A binder for this site has a double chemical problem to solve: it must satisfy the backbone hydrogen-bonding groups of an exposed β-strand while fitting the mixed polar and nonpolar surface of the neighboring helix and loops. The target is an Asp23/Gls24 family envelope stress response protein from Actinomycetota, possibly a single domain of it.

Target sequence: MEGQASISSEVLARYAADAAREIDGVRGLVASQLYRHRGVRVSSEDGAVSIELHLDVDWGARFPELGRDVQQRVLEYLERMTGSRPAAVNVVIDSVGPSQ

Starting minibinder, 68 residues: NNPGDLPALRFRIYFSKEEFGLDEKRAEKLTKYAYDQFKEPAEKNGWTLKLEAFDKGEFLEIDILLTK

Predicted complex (target, then binder):
């Protein structure tokens, strides 16, 4: 069966992580055993893809703008690279570092 | 070439109580600071803002949901 399953979760996670790293204030991604691929969890429910990003960010970052910028960059990059947009981008800030 | 609507934006933010020196009053101030930080963009974009704060022992967890 064709459709939304044509792009692997690992590839989507790689693209999402690459996009997130480009946003000012993102120091990196926080990997764990549940989403060990670059600190990104990709899930699909009813054909809708959701991206969950686990970030380490600067304290000085403006969280709403950072989250929106991450969301927008991820959406744009995935659309360009895969032809589709995820239904959700969730931002988890697992660590906040001091700005200095 | 419309950039399209952003989907719902969900945040979970963990602040280390040790790193940020959080006692109860400082945690309340940080929670209000987070609320105020999200309130402005929510109003500008017509989004509904939902924020909850939870004491997770070593961390303060702040959950934020922005929806149209």
């Amino acid at each position: 069966m064709e459709g939304q399953a044509s792009i692997s979760s690992e590839v989507l996670a790689r693209y999402a992580a690459d996009a997130a790293r480009e946003i000012d204030g993102v120091r990196g991604l926080v990997a764990s055993q549940l989403y060990r691929h670059r600190g990104v969890r990709v899930s699909s429910e009813d054909g809708a893809v959701s991206i969950e990003l686990h970030l380490d960010v600067d304290w000085g970052a403006r969280f709403p703008e950072l989250g929106r910028d991450v969301q927008q960059r991820v959406l744009e990059y995935l659309e360009r690279m895969t032809g589709s947009r995820p239904a959700a981008v969730n931002v988890v800030i697992d660590s906040v570092g001091p700005s200095q | 070439n419309n950039p399209g609507d952003l989907p719902a934006l969900r945040f979970r933010i963990y602040f280390s109580k040790e790193e940020f020196g959080l006692d109860e009053k400082r945690a309340e101030k940080l929670t209000k600071y987070a609320y105020d930080q999200f309130k402005e963009p929510a109003e500008k974009n017509g989004w509904t803002l939902k924020l909850e704060a939870f004491d997770k022992g070593e961390f303060l967890e702040i959950d934020i949901l922005l929806t149209k």

Each mutant is built on the best design so far, called the parent, and compared with it. All structures and outcomes are computed predictions, and none has been confirmed by experiment.

## Mutant 1: F11N and Y14K

Replacing two residues of the binder's first strand, F11N and Y14K, gives a poorer predicted binder. In the parent, Phe11 lies against target Phe63, Gly67, Val91 and Ile93, while Tyr14 pairs its backbone with target Ile93 and touches Asp94. The mutant cannot be placed reliably. A polar amide may suit the nonpolar surroundings of position 11 badly, though neither replacement is tested alone.

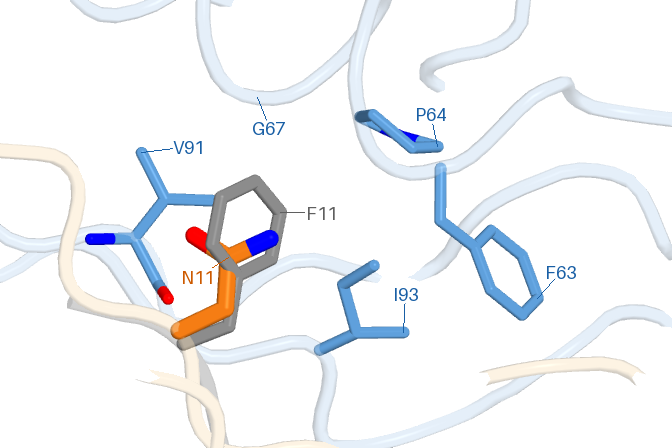
F11N, with the old side chain in gray, the new one in orange, and target Phe63, Pro64, Gly67, Val91 and Ile93 in blue. Only one of the repeated predictions is pictured each time, with dashes for its possible hydrogen bonds; the text goes by what most predictions agree on, which may be fewer bonds.

## Mutant 2: F15V

With F15V, predicted affinity decreases. Phe15, further along the same binder strand, fits against target Trp59, Phe63 and Val96. No dependable model of the mutant complex emerges, but valine is probably too short to span this largely aromatic patch, even though it is just as nonpolar in character.

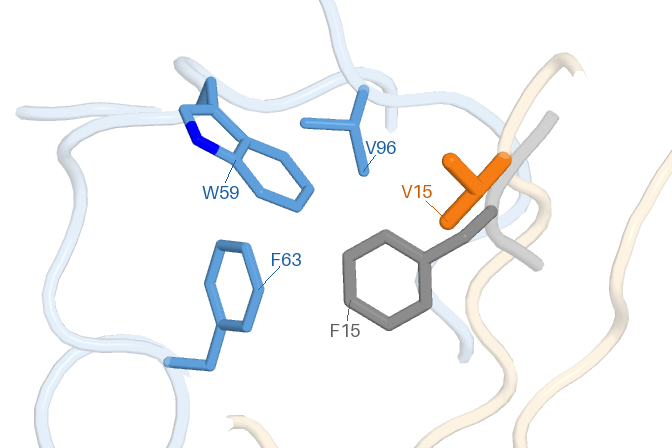
F15V beside target Trp59, Phe63 and Val96.

## Mutant 3: L9V and I13R

The strand replacements L9V and I13R are computed to be unfavorable. The parent's Leu9 meets Gly67 and Gln71 of the target helix, and its Ile13 meets target Phe63 and Ile93. The new contacts are uncertain. Burying arginine's charge among hydrophobic groups is a likely cost, although shortening Leu9 may also matter.

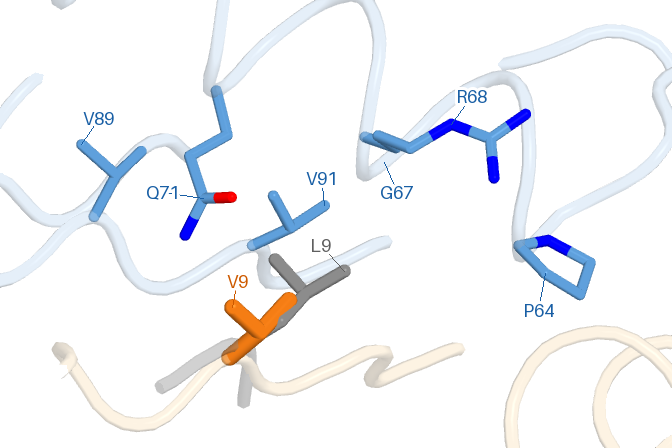
L9V, laid onto the parent's pose, near target Gly67, Arg68, Gln71 and Val91.

## Mutant 4: A8I and R12T

Combining A8I with R12T lowers predicted affinity, so the starting design remains the parent. Binder Ala8 makes a backbone hydrogen bond to target Gln71. Binder Arg12 forms a salt bridge with target Glu52 and pairs with the backbone of Val91 and Ile93. With no trustworthy placement of the mutant, the cause remains open.

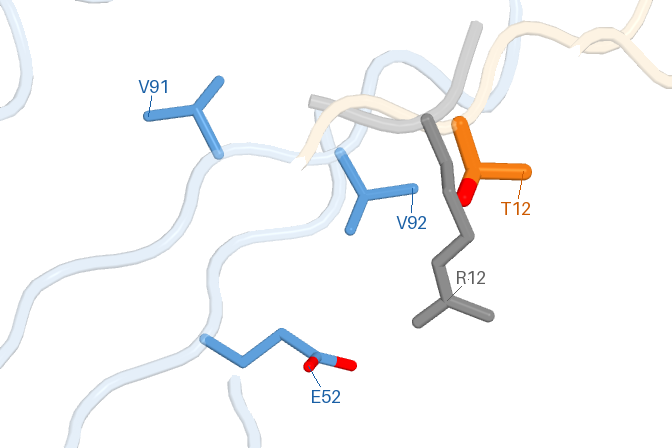
R12T opposite target Glu52, Val91 and Val92.

## Mutant 5: R12I and P41F

R12I together with P41F yields a far better predicted binder, which becomes the parent. Ile12 gives up the salt bridge but keeps the strand pairing and the contact with target Val92. On the binder helix, Pro41 touches only target Pro64, whereas Phe41 also reaches Glu65 and Arg68.

The binder's N-terminal loop adjusts too: Gly4 gains a backbone hydrogen bond to target Arg85, Leu6 picks up target Leu75 and Ala87, and Pro7 loses its packing against target Gln71 and Leu75. Isoleucine's preference for strands and the removal of a helical proline could both help, but their shares cannot be separated.

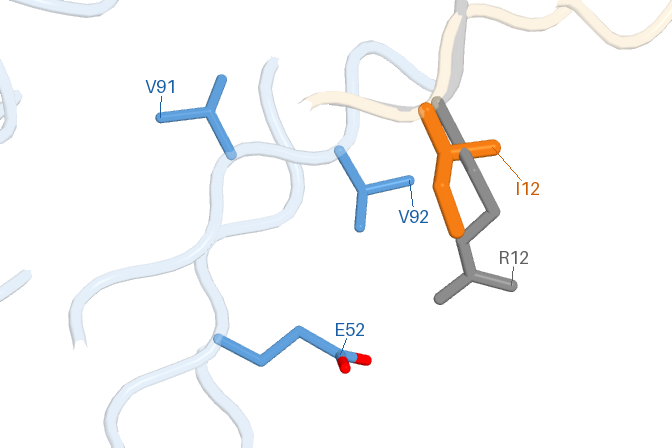
R12I opposite target Glu52, Val91 and Val92.

## Mutant 6: Y14F and F41H

On introducing Y14F and F41H, predicted affinity decreases sharply. Phe14 retains its backbone pairing and its contact with target Asp94 but loses Val92, which the parent's tyrosine touches. His41 reaches only target Pro64. Binder Trp47 now meets target Arg68, while the backbone hydrogen bonds from binder Gly4 and Ala8 disappear. Either replacement could be behind these scattered losses.

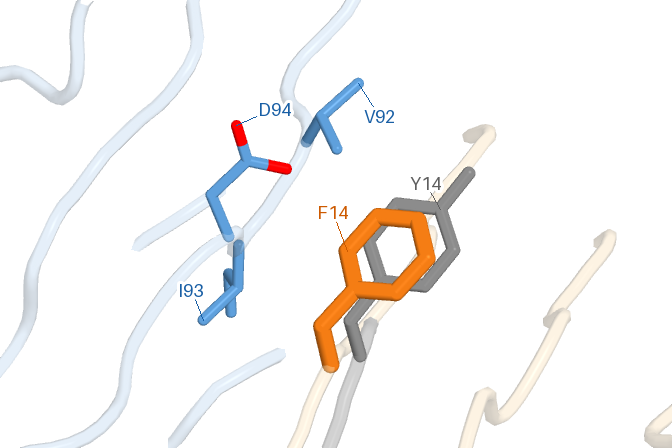
Y14F alongside target Val92, Ile93 and Asp94.

## Mutant 7: G4D and F41Y

G4D with F41Y is computed to be strongly unfavorable. In the binder loop, Asp4 loses glycine's hydrogen bond to target Arg85 and merely grazes Arg68, and nearby Leu6 lets go of target Gln71, Leu75 and Ala87. Tyr41 keeps target Pro64 and Arg68 but loses Glu65. Glycine may permit a loop shape that aspartate resists, although the tyrosine cannot be ruled out.

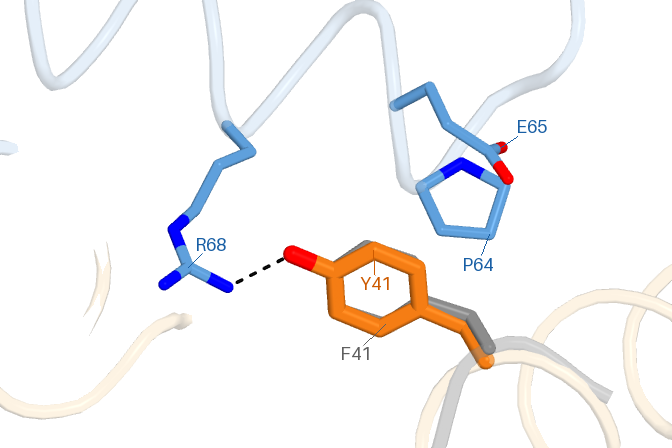
F41Y near target Pro64, Glu65 and Arg68.

## Mutant 8: F38I and E40D

Two replacements in the binder helix, F38I and E40D, produce a far poorer predicted binder. In the parent, Phe38 covers target Phe63 and Pro64, and Glu40 forms a salt bridge with target Arg62. The mutant's position on the target is unresolved. Isoleucine lacks the broad face of an aromatic ring, and aspartate has less reach than glutamate, so both interactions may suffer.

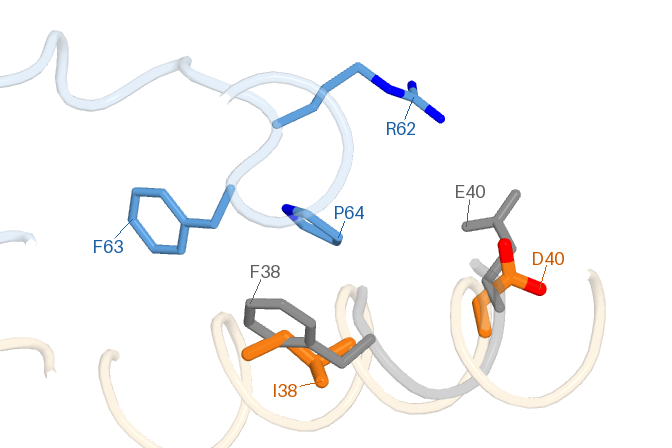
F38I and E40D with target Arg62, Phe63 and Pro64.

## Mutant 9: Y33F and E40D

Pairing E40D with Y33F instead leaves predicted affinity about the same, and the parent is retained. Phe33, also on the binder helix, rests on target Trp59 as tyrosine does, while Asp40 makes no lasting contact. Both the hydroxyl and the salt bridge appear dispensable, which points to F38I as the likelier cause of the previous decrease.

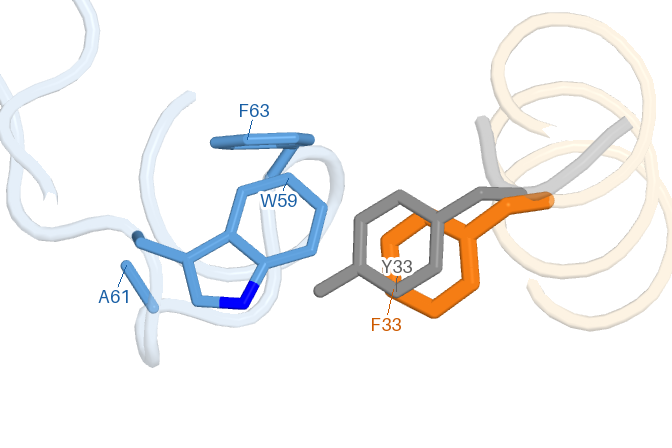
Y33F near target Trp59, Ala61 and Phe63.

## Mutant 10: L6K

The single replacement L6K is computed to be unfavorable. From the binder loop, Leu6 nestles among target Gln71, Leu75, Ala87, Ala88 and Val89, whereas Lys6 finds no stable partner. Binder Gly4 and Ala8 lose their hydrogen bonds, and Arg10 leaves target Asn90. Leucine seems to anchor this segment in a mostly nonpolar hollow that offers a charge little compensation for leaving water.

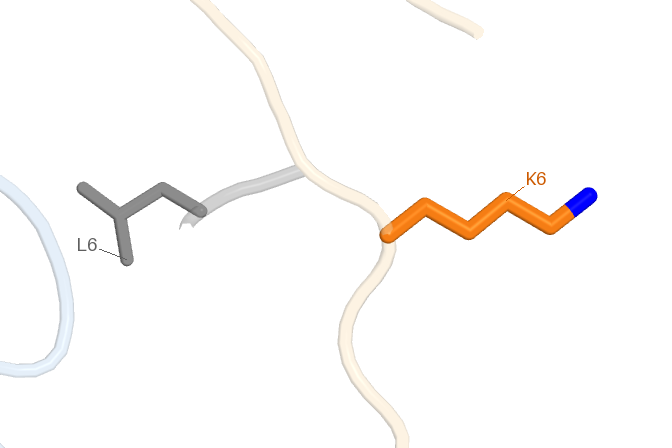
L6K, with the parent laid onto the new pose and no target residue near enough to draw.

## Mutant 11: L9M and F41L

Predicted affinity decreases when L9M accompanies F41L. Met9 preserves leucine's contacts with target Gly67, Arg68 and Gln71, but Leu41 touches only target Pro64. Binder Leu6 also loses target Ala87, Ala88 and Val89. The cost could lie in this loosened loop as readily as at either replaced position.

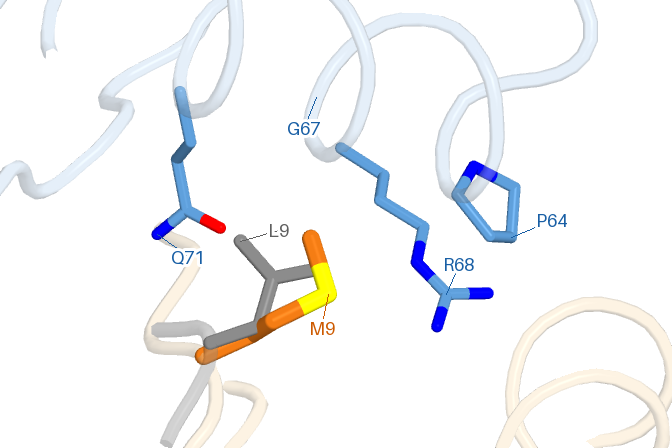
L9M against target Pro64, Gly67, Arg68 and Gln71.

## Mutant 12: A34V

A34V is computed to be strongly favorable and is carried forward. Ala34, in the binder helix, has no persistent contact with the target, and Val34 just brushes target Phe63. So light a contact hardly explains the size of the gain. The added methyl groups may fill a small gap or steady neighboring binder side chains.

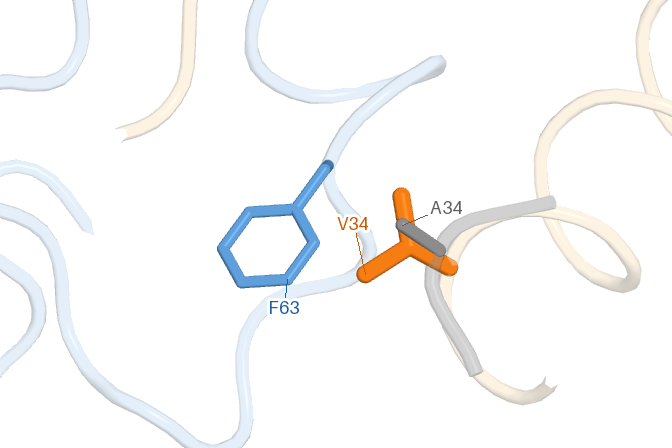
A34V next to target Phe63.

## Mutant 13: D5E and F11V

With D5E and F11V, predicted affinity increases, and both pass into the new parent. In the binder loop, Asp5's hydrogen bond to target Gln72 gives way to a backbone hydrogen bond from Glu5 to target Arg85. Phe11 presses on target Pro64, Gly67 and Val91, while Val11 only skims Gly67, Val91 and Ile93. A large ring is apparently unnecessary here, perhaps because valine stays nonpolar and suits a strand, but the gain belongs to the pair.

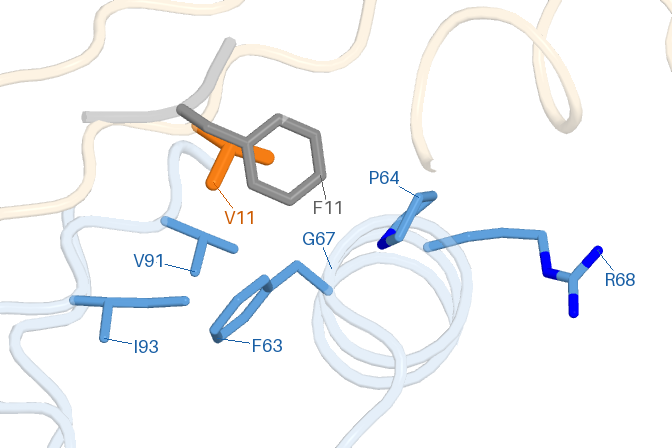
F11V among target Phe63, Pro64, Gly67, Val91 and Ile93.

## Mutant 14: P3Y and A8F

P3Y plus A8F is computed to be neutral and is not kept. Binder Pro3 lightly touches target Arg85, whereas Tyr3 lies against Glu76 and Glu79. Phe8 keeps the backbone hydrogen bond to target Gln71 and adds contact with Ala88. Extra contacts at the rim of an interface need not improve predicted binding.

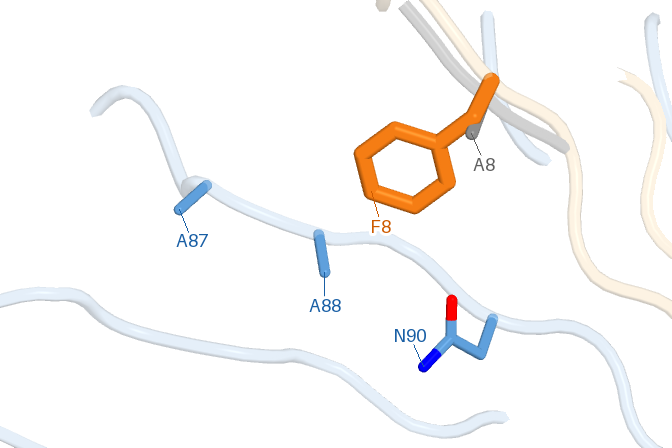
A8F beside target Ala87, Ala88 and Asn90.

## Mutant 15: R10P

R10P makes little difference to predicted affinity, so the parent stands. Like arginine, Pro10 touches target Asn90 and hydrogen-bonds to the backbone of Val91. Proline often disrupts strands because it lacks an amide hydrogen, but its carbonyl can still accept a bond, which may explain the tolerance.

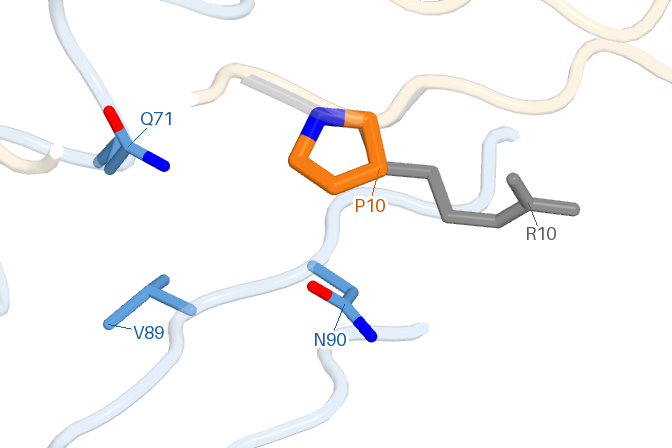
R10P near target Gln71, Val89 and Asn90.

## Mutant 16: I12T and Q37M

The mutant carrying I12T and Q37M is a comparable predicted binder and is set aside. Thr12 maintains the strand pairing and the contact with target Val92, so threonine is not inherently at odds with this position. On the binder helix, Met37 trades glutamine's hydrogen bond to the backbone of target Phe63 for packing against that residue, while still touching Arg62 and Pro64. Binder Val34 loses its contact with target Phe63, and these changes may cancel.

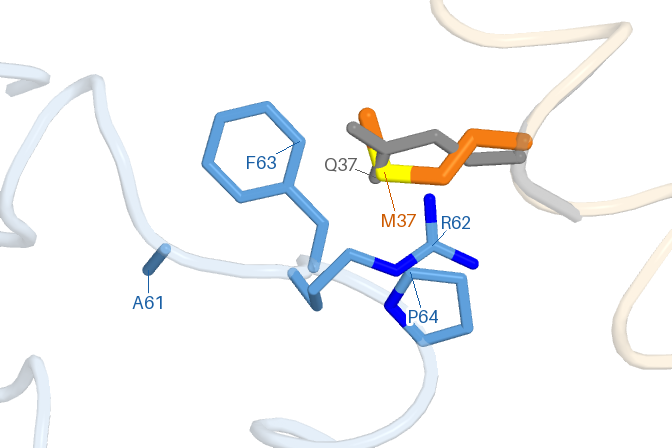
Q37M with target Ala61, Arg62, Phe63 and Pro64.

## Mutant 17: F41N

After F41N, predicted affinity is essentially unchanged, and the parent keeps phenylalanine. Asn41 touches target Pro64 but loses Glu65 and Arg68. Those two contacts therefore seem to add little in this parent, a warning against attributing the outcomes of mutants 5, 6, 7 and 11 to them.

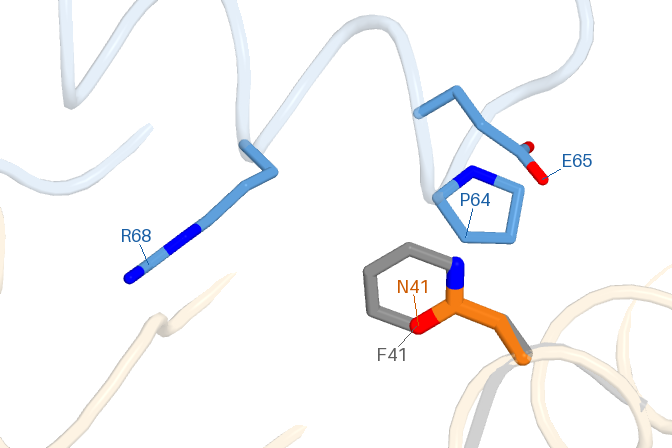
F41N near target Pro64, Glu65 and Arg68.

## Mutant 18: R10N

R10N is computed to have little effect and is not adopted. Asn10 loses arginine's contact with target Asn90 but retains the backbone pairing with Val91. As with proline, the result suggests that this binder position contributes mainly through its backbone.

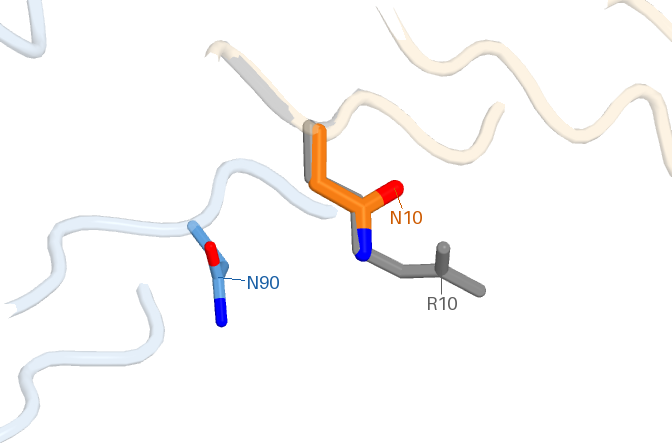
R10N beside target Asn90.

## The resulting design and what the target favors

The best design is mutant 13, which carries D5E, F11V, R12I, A34V and P41F and is a far better predicted binder than the start. Its interface is modelled with confidence.

Final sequence: NNPGELPALRVIIYFSKEEFGLDEKRAEKLTKYVYDQFKEFAEKNGWTLKLEAFDKGEFLEIDILLTK

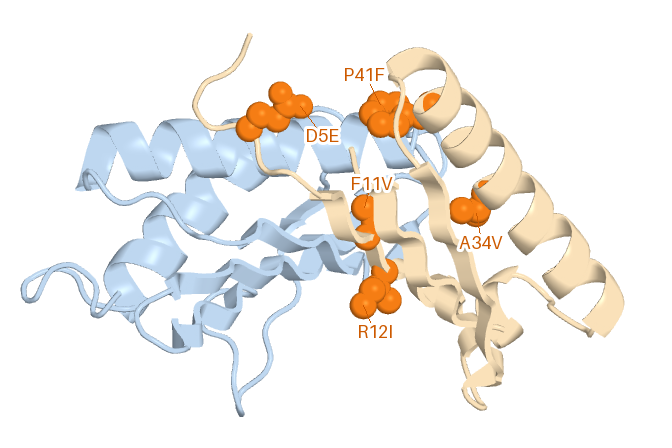
The final complex, with the target in pale blue, the binder in pale orange, and side chains that differ from the start as orange spheres.

The predictions favor a binder strand whose backbone, at positions 10, 12 and 14, pairs with target Val91 and Ile93, supported by nonpolar packing. Binder Ile13, Phe15 and Phe38 gather around target Phe63, with aromatic rings apparently preferred at 15 and 38 and valine preferred over alanine at 34. A small hydrophobic residue suffices at 11. Binder Phe20, Leu30 and Tyr33 cover target Trp59. At the other end, the models favor Leu6 against target Leu75 and its neighbors, Leu9 along the target helix, and possibly glycine at position 4.

Binder positions 10 and 41 tolerate quite different side chains in the final design, and the salt bridges to target Glu52 and Arg62 look optional. The predictions argue most directly against lysine at 6 and valine in place of the ring at 15. Less directly, because the evidence comes from paired replacements, they disfavor a polar residue at 11, a charge at 13 and loss of the ring at 38.